Antibody Fv variants against an HTH cro/C1-type domain-containing protein

An asparagine in a short loop between helices marks the centre of this site on the target, an HTH cro/C1-type domain-containing protein. Both the heavy chain (HC) and the light chain (LC) of the antibody Fv reach it.

Target sequence: MKSAEAAKEASRVLGSQAELARRLNVAAPTVNQWCSGERTVPAKRALQIEALTNGAVNRADLCPSFPWNQIDSNPTHALSAA

Starting design: VH: QVQLQESGPGLVKPSETLSLTCTVSGFSHTNYFIHWVRQAPGKGLEWLGVIAPAGVTAYNTPFTSRLTISVDTSKNQFSLKLSSVTAADTAVYYCARNGNRTDSHWGQGTLVTVSS VL: EIVLTQSPDFQSVTPKEKVTITCRASQSVRNALHWYQQKPDQSPKLLIKHASELESGIPSRFSGSGSGTDFTLTINSLEAEDAATYYCQQLVEIPTTFGQGTKLEIK

The two are predicted to dock like this:
Amino acid sequence: MKSAEAAKEASRVLGSQAELARRLNVAAPTVNQWCSGERTVPAKRALQIEALTNGAVNRADLCPSFPWNQIDSNPTHALSAA
Amino acid sequence: QVQLQESGPGLVKPSETLSLTCTVSGFSHTNYFIHWVRQAPGKGLEWLGVIAPAGVTAYNTPFTSRLTISVDTSKNQFSLKLSSVTAADTAVYYCARNGNRTDSHWGQGTLVTVSS
Amino acid sequence: EIVLTQSPDFQSVTPKEKVTITCRASQSVRNALHWYQQKPDQSPKLLIKHASELESGIPSRFSGSGSGTDFTLTINSLEAEDAATYYCQQLVEIPTTFGQGTKLEIK
Repeated sequence: MKSAEAAKEASRVLGSQAELARRLNVAAPTVNQWCSGERTVPAKRALQIEALTNGAVNRADLCPSFPWNQIDSNPTHALSAA
Repeated sequence: QVQLQESGPGLVKPSETLSLTCTVSGFSHTNYFIHWVRQAPGKGLEWLGVIAPAGVTAYNTPFTSRLTISVDTSKNQFSLKLSSVTAADTAVYYCARNGNRTDSHWGQGTLVTVSS
Repeated sequence: EIVLTQSPDFQSVTPKEKVTITCRASQSVRNALHWYQQKPDQSPKLLIKHASELESGIPSRFSGSGSGTDFTLTINSLEAEDAATYYCQQLVEIPTTFGQGTKLEIK
């Protein structure tokens, strides 16, 4: 699944792009840009979106460029490098 | 297969911190959604909070000041700490693996009684 | 937060009867709704996942239907062992929430 499609699905799960922006406390244009593909979803935001959707949208689909398979048993350690 | 087991003291004194451990097996430590749910005697199920990948947590609003959920994925252990307990915190506490895309698995529950 | 309201709170039922339990959500949960059975001193047992999918090992007399805001759990021919409390849970978003429960007793 492309990152933009994952962002659109997260928006649908939560009800709208505006609602996703509100839940993340980000500007609505930022979510719109994620959904259009104009802006990449950062790794920390991918984790937050995965949690908000109760796992319906996967962090690796939202942010495929991040090396998720290298996260150790202390996951905050890997995000510090991102 | 997925197995969850809660453990901790059965009795906690008022004003102290309730501390529980959930030991899990049978799933990837990188794709966990571990929820804590409690049930007061004769009452319904009350969601307390969740810990998700990378240690992302969310707590039910009434508990945000008193509840801490954490993970040690190297030991497949999840912890719950609830501070400043009162008799209202007496309940059976469950941990559950539960997500939008995963099957639901519950531990057996552990009774915690808050009493002098 | 999404509120789930079950109906009825309690029902006394005769074996072999058809029983329906409803769960109404305060906003759409799409199909992300589970049904649980809980017997005294036991953890909740998953019966139906995603509104209508029967969990492996659950008798076929249990079924679920609905989407969006209105959901129904049906027990087609009640057995004595079906006396329990039943809960719905939404999993569409965090915080997840439960209905208040429906207790079934055998007459």

In the starting design, HC Phe33, HC Asn100, LC Leu91 and LC Ile94 surround that asparagine, target Asn54. Numbering is sequential along each chain, and residues without an HC or LC label belong to the target. All structures and changes in binding here come from computation, not measurement. Each candidate is built on and compared with the reference, the best design up to that point.

1. HC N31W/N98R vs. the reference: a large advantage to the reference in predicted binding. HC Asn31 in CDR-H1 only grazes target Arg59, and HC Asn98 in CDR-H3 only grazes Asn54. With both enlarged, the Fv has no reliable placement on the target. There may be too little room for tryptophan or arginine, but either mutation could be responsible.

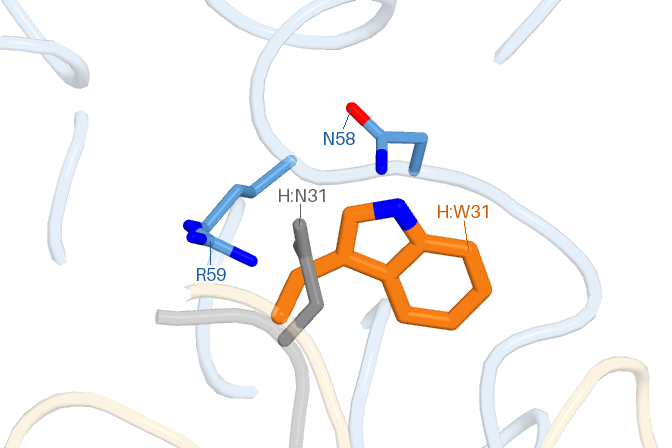
HC N31W laid onto the reference pose near target Asn58 and Arg59, with the old side chain gray, the new one orange and target residues blue. Here and below, any dashes link polar atoms that lie close in one sampled model; the discussion ignores those that don't recur across predictions.

2. Per the model, binding after HC G55A with LC R30Y/I94V/P95R moves sharply downward from the reference, and no dependable complex forms. Tyrosine cannot keep the salt bridge from LC Arg30 to target Glu9. Replacing LC Pro95 may loosen CDR-L3 while putting a positive charge near Arg23. Neither effect can be separated from shortening LC Ile94 or changing HC Gly55, which has no lasting contact.

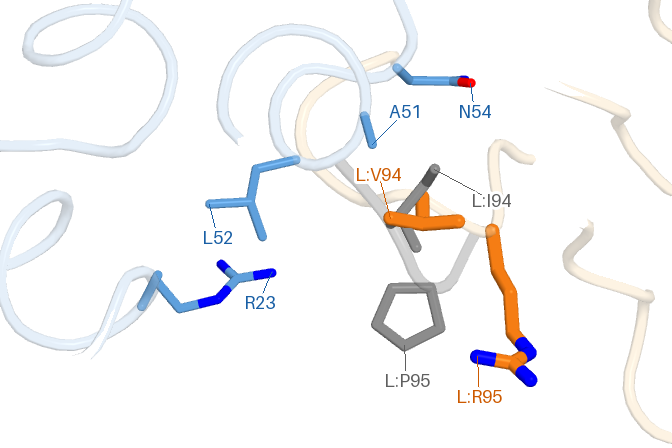
LC I94V/P95R with target Arg23, Ala51, Leu52 and Asn54.

3. LC T96L seems to hurt predicted binding badly. LC Thr96 in CDR-L3 just brushes target Asn54, and with leucine there the model cannot settle on a pose. A longer side chain with no hydroxyl may fit poorly among the neighbours it has in the starting design, though so light a contact hardly explains so large a loss.

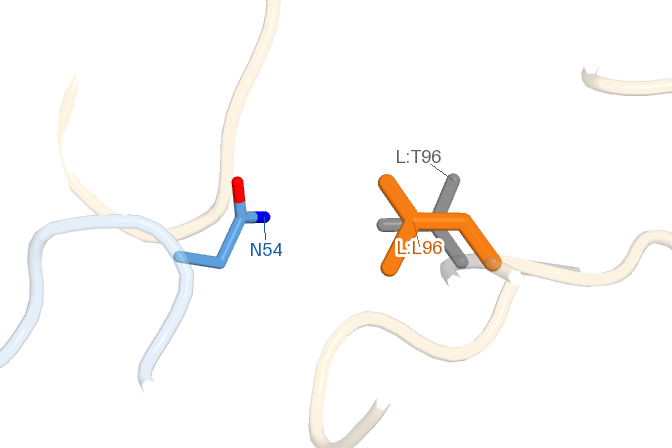
LC T96L laid onto the reference pose beside target Asn54.

4. HC H29V/G55E with LC E93R/T96L on the target: probable impairment, predicted to be severe. Neither HC position holds a steady contact, whereas LC Glu93 rests on target Leu14 and forms a salt bridge with Arg23. Arginine would turn that attraction into repulsion. However, LC T96L is enough alone to unsettle this reference, so the uncertain pose here says little about the charge reversal.

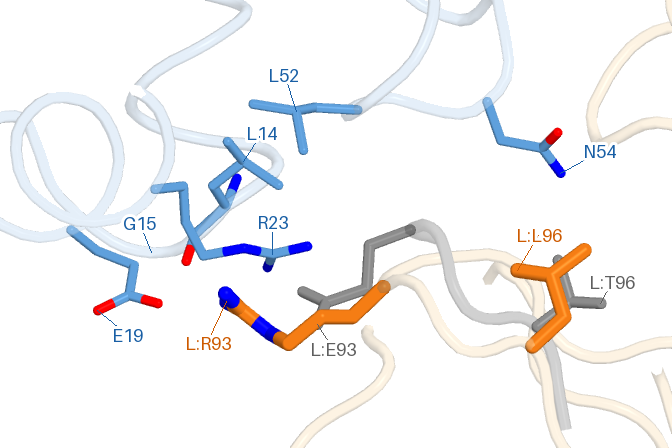
LC E93R/T96L laid onto the reference pose with target Leu14, Gly15, Glu19, Arg23, Leu52 and Asn54.

5. When it comes to HC A58F, predicted binding gets better. HC Ala58 in CDR-H2 makes no lasting contact, but phenylalanine reaches the target helix and lies against Ala51 and Leu52. Nearby, HC Ala52 also comes to rest on target Ala51. The ring probably covers a nonpolar patch that a methyl group leaves open. This candidate becomes the reference.

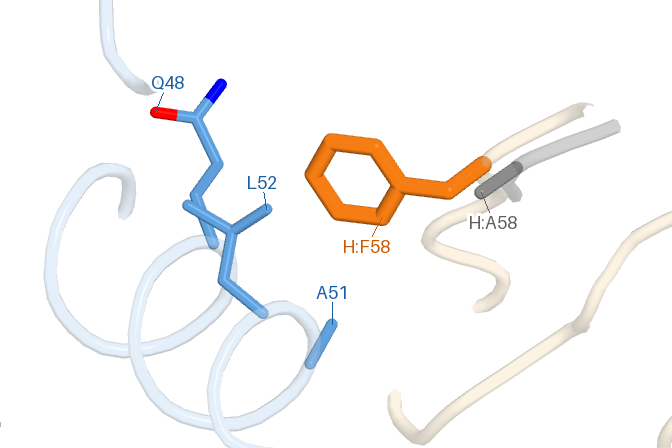
HC A58F with target Gln48, Ala51 and Leu52.

6. HC G99H with LC T96I vs. the reference: advantage to the candidate in computed binding. Both original residues only skim target Asn54. Now HC His99 packs against Gly55, LC Ile96 packs against Asn54, and HC Asn98 gains a hydrogen bond to Asn54, although HC Asn100 and LC Ile94 lose their packing there. A closer fit around the target loop is a plausible reason, with the credit belonging to the pair. Both mutations carry forward.

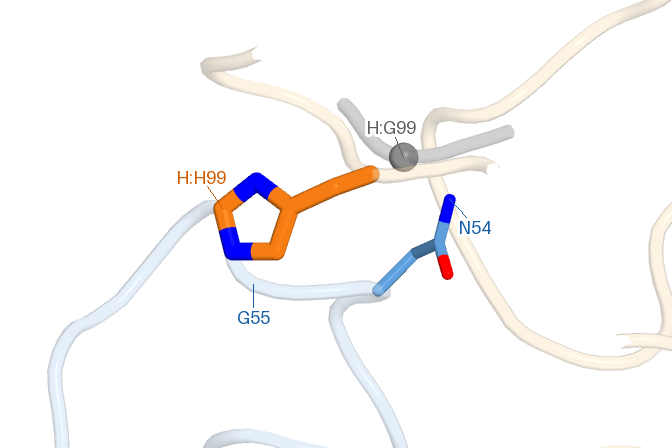
HC G99H with target Asn54 and Gly55.

7. Per the model, binding after HC H29L with LC V92L/E93Y/I96L moves upward from the reference. LC Leu92 settles on target Val13, which the valine scarcely reached. LC Tyr93 gives up the salt bridge to Arg23 and covers Val13 as well as Leu14, suggesting that this helix suits nonpolar cover. HC Leu29 still has no steady contact, but HC Asn31 gains a hydrogen bond to Arg59, and HC Val56 and HC Phe58 meet Gln48. LC Leu96 eases away from Asn54. That leucine is harmful in candidate 3, so its effect apparently depends on its surroundings. All four mutations enter the reference.

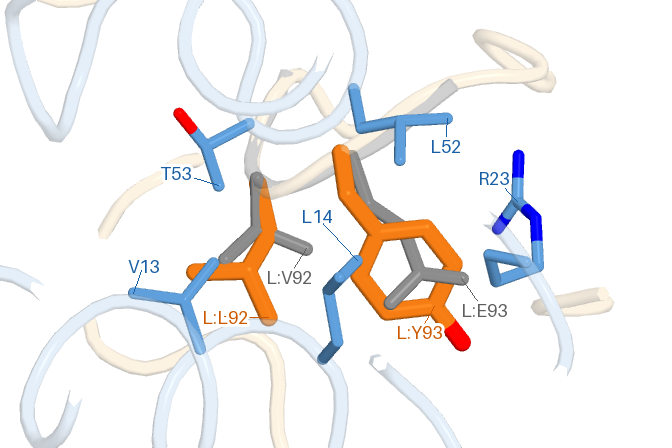
LC V92L/E93Y with target Val13, Leu14, Arg23, Leu52 and Thr53.

8. HC F33L with LC P95G seems to hurt modelled binding greatly, leaving no convincing pose. HC Phe33 in CDR-H1 spreads across target Glu50, Ala51, Asn54 and Gly55, where the helix turns into the loop. Leucine lacks the flat face that probably suits this surface. LC Pro95 hardly meets Arg23, but glycine could make CDR-L3 too flexible, so both mutations are suspects.

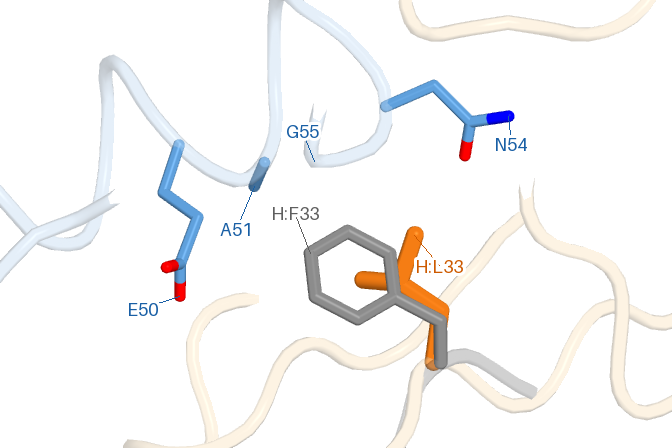
HC F33L laid onto the reference pose with target Glu50, Ala51, Asn54 and Gly55.

9. HC T30L on the target: a probable wash in predicted binding. This CDR-H1 position hydrogen-bonds to target Arg59 through its backbone, so the bond survives the change of side chain. Leucine adds packing against Ile71 with no evident benefit, showing that an extra contact need not improve a design. The reference keeps threonine.

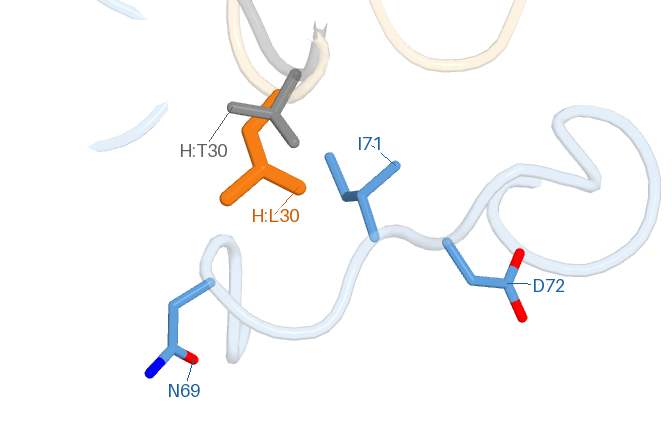
HC T30L with target Asn69, Ile71 and Asp72.

10. With HC A54G/H99N, expected binding gets much worse. In the reference, HC Ala54 in CDR-H2 sits against target Leu47 and Leu79, and HC His99 covers Gly55. The candidate removes the methyl group from one and the ring from the other, and it cannot be placed with confidence. Lost packing at either spot, or a looser CDR-H2, could be the cause.

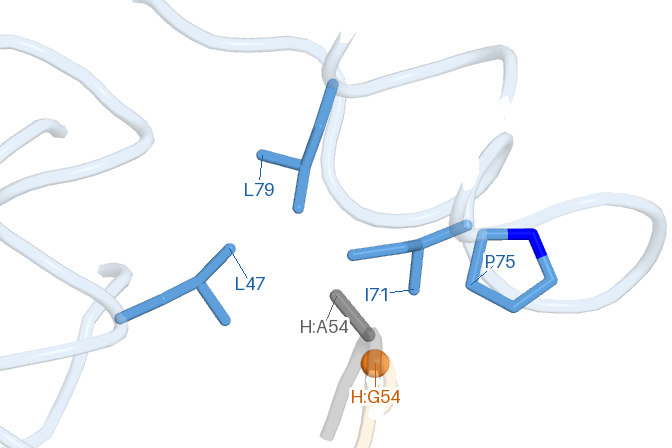
HC A54G laid onto the reference pose with target Leu47, Ile71, Pro75 and Leu79.

11. LC I94D vs. the reference: a large predicted advantage to the reference. The backbone of LC Ile94 hydrogen-bonds to target Arg23 and to the backbone of Leu52, while the residue also packs against Leu52. Aspartate yields no trustworthy pose. Burying a charge beside a leucine is probably costly and may pull the backbone bonds out of line.

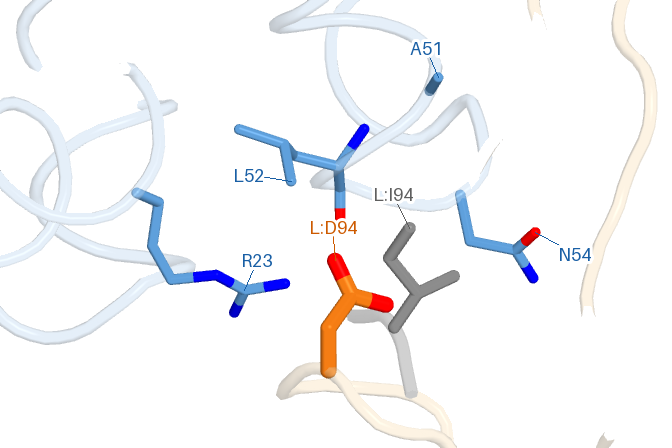
LC I94D laid onto the reference pose with target Arg23, Ala51, Leu52 and Asn54.

12. Per the model, binding after HC T30E/H35Q drops far below the reference, and the pose becomes uncertain. HC His35 hydrogen-bonds to target Asn54, and a flexible glutamine may not reproduce that geometry. HC Thr30 bonds to Arg59 through its backbone and tolerates leucine, which casts some suspicion on HC H35Q. A cost from the new negative charge remains possible.

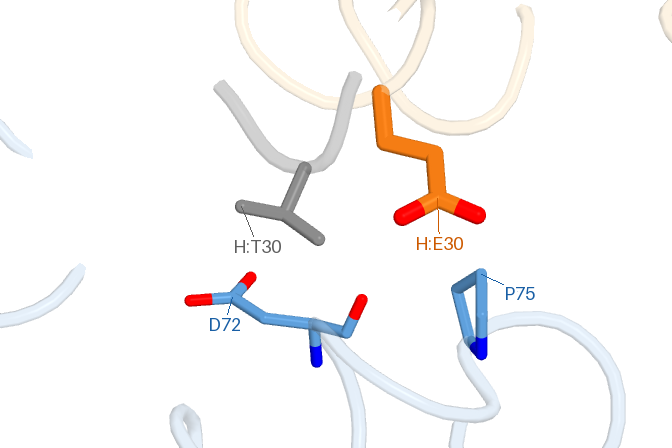
HC T30E with target Asp72 and Pro75.

13. HC F33V/R101K with LC L91P/Y93N seems to hurt computed binding severely, and no clear pose emerges. The candidate loses the rings of HC Phe33, over the end of the target helix, and LC Tyr93, over Val13 and Leu14. Lysine may also fail to match the hydrogen bonds from HC Arg101 to the backbone of Gly55 and Ala56. LC Leu91 only brushes Asn54, but proline could reshape CDR-L3. No single cause can be picked out.

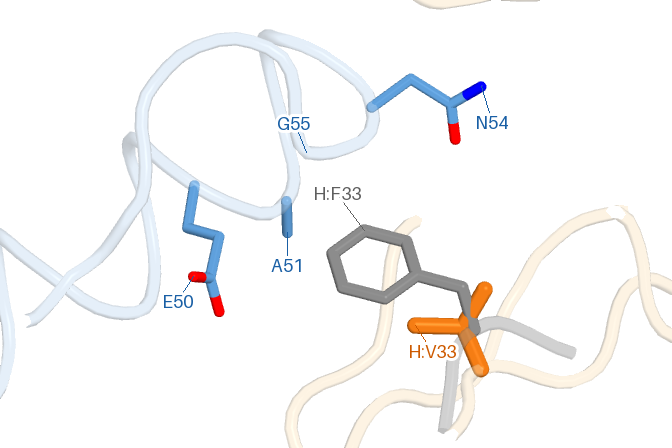
HC F33V laid onto the reference pose with target Glu50, Ala51, Asn54 and Gly55.

14. HC P53I/N98D with LC I94V/L96I on the target: probable impairment, according to the model. HC Ile53 trades proline's contact with target Arg59 for Leu47, Ile71 and Pro75, and HC Thr30 picks up Ile71 and Asp72, while HC Ala54 loses Leu47. LC Val94 keeps the contacts of isoleucine, and LC Ile96 packs against Asn54. However, HC Asp98 lacks the hydrogen bond to Asn54, and HC Asn100 loses bonds to the backbone of Thr53 and Asn54. These losses at the loop plausibly outweigh the new packing.

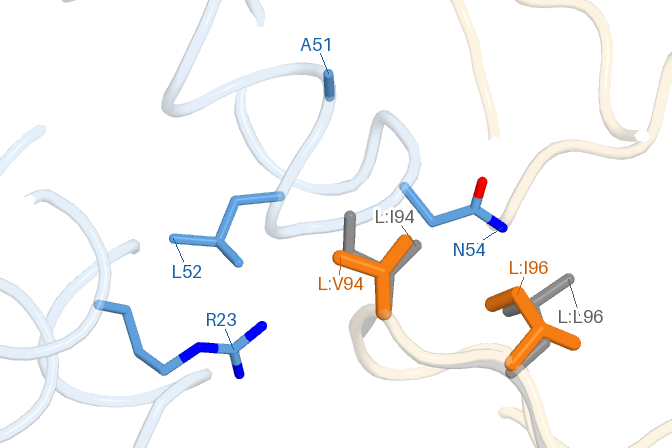
LC I94V/L96I with target Arg23, Ala51, Leu52 and Asn54.

15. When it comes to HC H99N/N100G, predicted binding gets far worse. In the reference, HC His99 lies on target Gly55, while HC Asn100 hydrogen-bonds to the backbone of Thr53 and Asn54 and packs against Ala56. Their replacements merely graze Asn54. CDR-H3 appears to lose much of its hold on the loop, though each mutation's share is unknown.

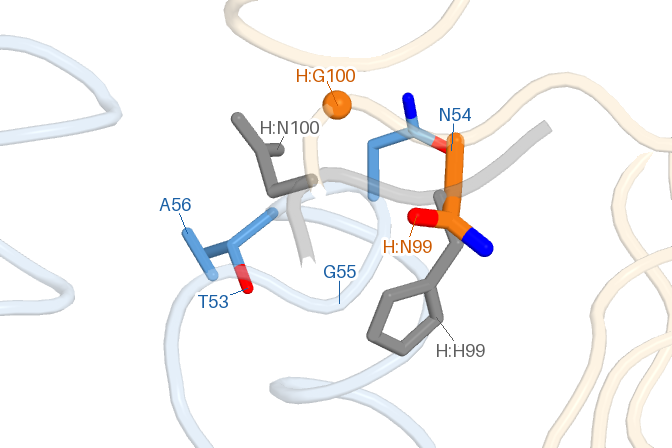
HC H99N/N100G with target Thr53, Asn54, Gly55 and Ala56.

16. LC Y93H/I94V vs. the reference: about a tie in modelled binding. Histidine covers target Val13 and Leu14 as tyrosine does, and valine retains the backbone bonds to Arg23 and Leu52 along with the packing on Leu52. HC Ala52 and HC Val56 gain contact with Ala51, to no net benefit. Keeping a ring and a branched nonpolar side chain seems sufficient here. The reference is unchanged.

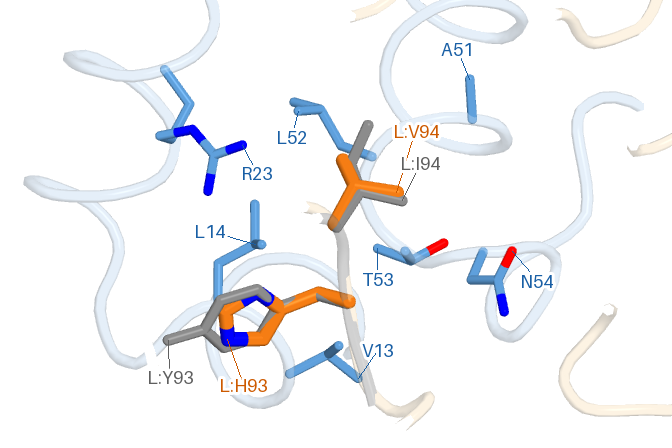
LC Y93H/I94V with target Val13, Leu14, Arg23, Ala51, Leu52, Thr53 and Asn54.

17. Per the model, binding after HC F58R moves steeply downward from the reference. HC Phe58 lies along target Gln48, Ala51 and Leu52, and arginine leaves the Fv without a reliable pose. Since even alanine supports a pose in the starting design, lost packing is probably only part of the problem. A bulky charged group likely fits poorly on this mostly nonpolar patch.

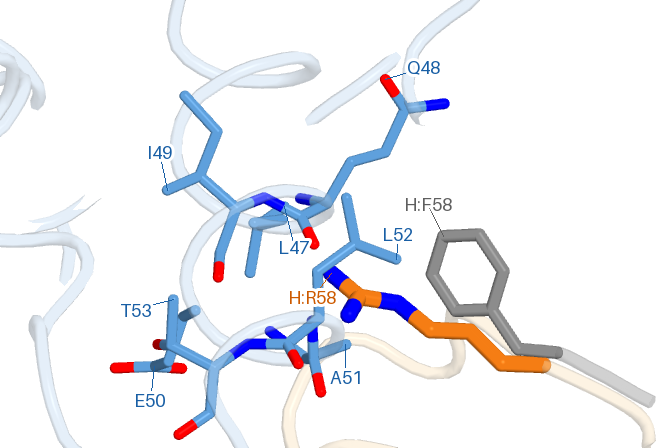
HC F58R laid onto the reference pose with target residues Leu47 through Thr53.

The best design overall is candidate 7, which carries HC H29L/A58F/G99H and LC V92L/E93Y/T96L relative to the start. It is predicted to bind far better than the starting design, and its interface is modelled with confidence.

Final design: VH: QVQLQESGPGLVKPSETLSLTCTVSGFSLTNYFIHWVRQAPGKGLEWLGVIAPAGVTFYNTPFTSRLTISVDTSKNQFSLKLSSVTAADTAVYYCARNHNRTDSHWGQGTLVTVSS VL: EIVLTQSPDFQSVTPKEKVTITCRASQSVRNALHWYQQKPDQSPKLLIKHASELESGIPSRFSGSGSGTDFTLTINSLEAEDAATYYCQQLLYIPLTFGQGTKLEIK

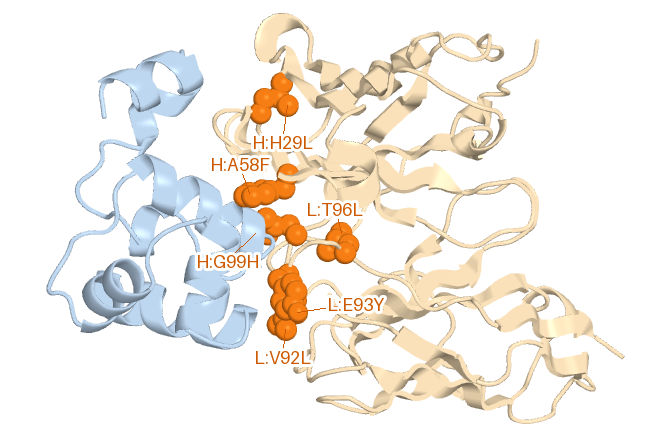
The whole final complex, with the target pale blue, the binder pale orange and side chains that differ from the start as orange spheres.

The predictions favor a binder that surrounds the target's Asn54 loop with hydrogen bonds. HC His35 and HC Asn98 bond to Asn54, HC Asn100 and HC Arg101 engage the backbone from Thr53 to Ala56, and the rings of HC Phe33 and HC His99 pack alongside. Support for these residues comes from combined mutations, so it applies best to the group.

On the flanking helices, the predictions favor uncharged packing. The clearest cases are phenylalanine at HC 58, over Ala51 and Leu52, and a branched nonpolar residue at LC 94. Leucine at LC 92 and a tyrosine or histidine at LC 93 suit Val13 and Leu14. The best design also keeps HC Ala54 against Leu47 and Leu79 and LC Arg30 paired with Glu9. HC 30 accepts threonine or leucine, while the choice at LC 96 appears to depend on the rest of the design.

The predictions argue against charged side chains facing Leu52, and against combinations that shrink HC Phe33 or strip hydrogen bonds from the target loop, even when they add contacts elsewhere.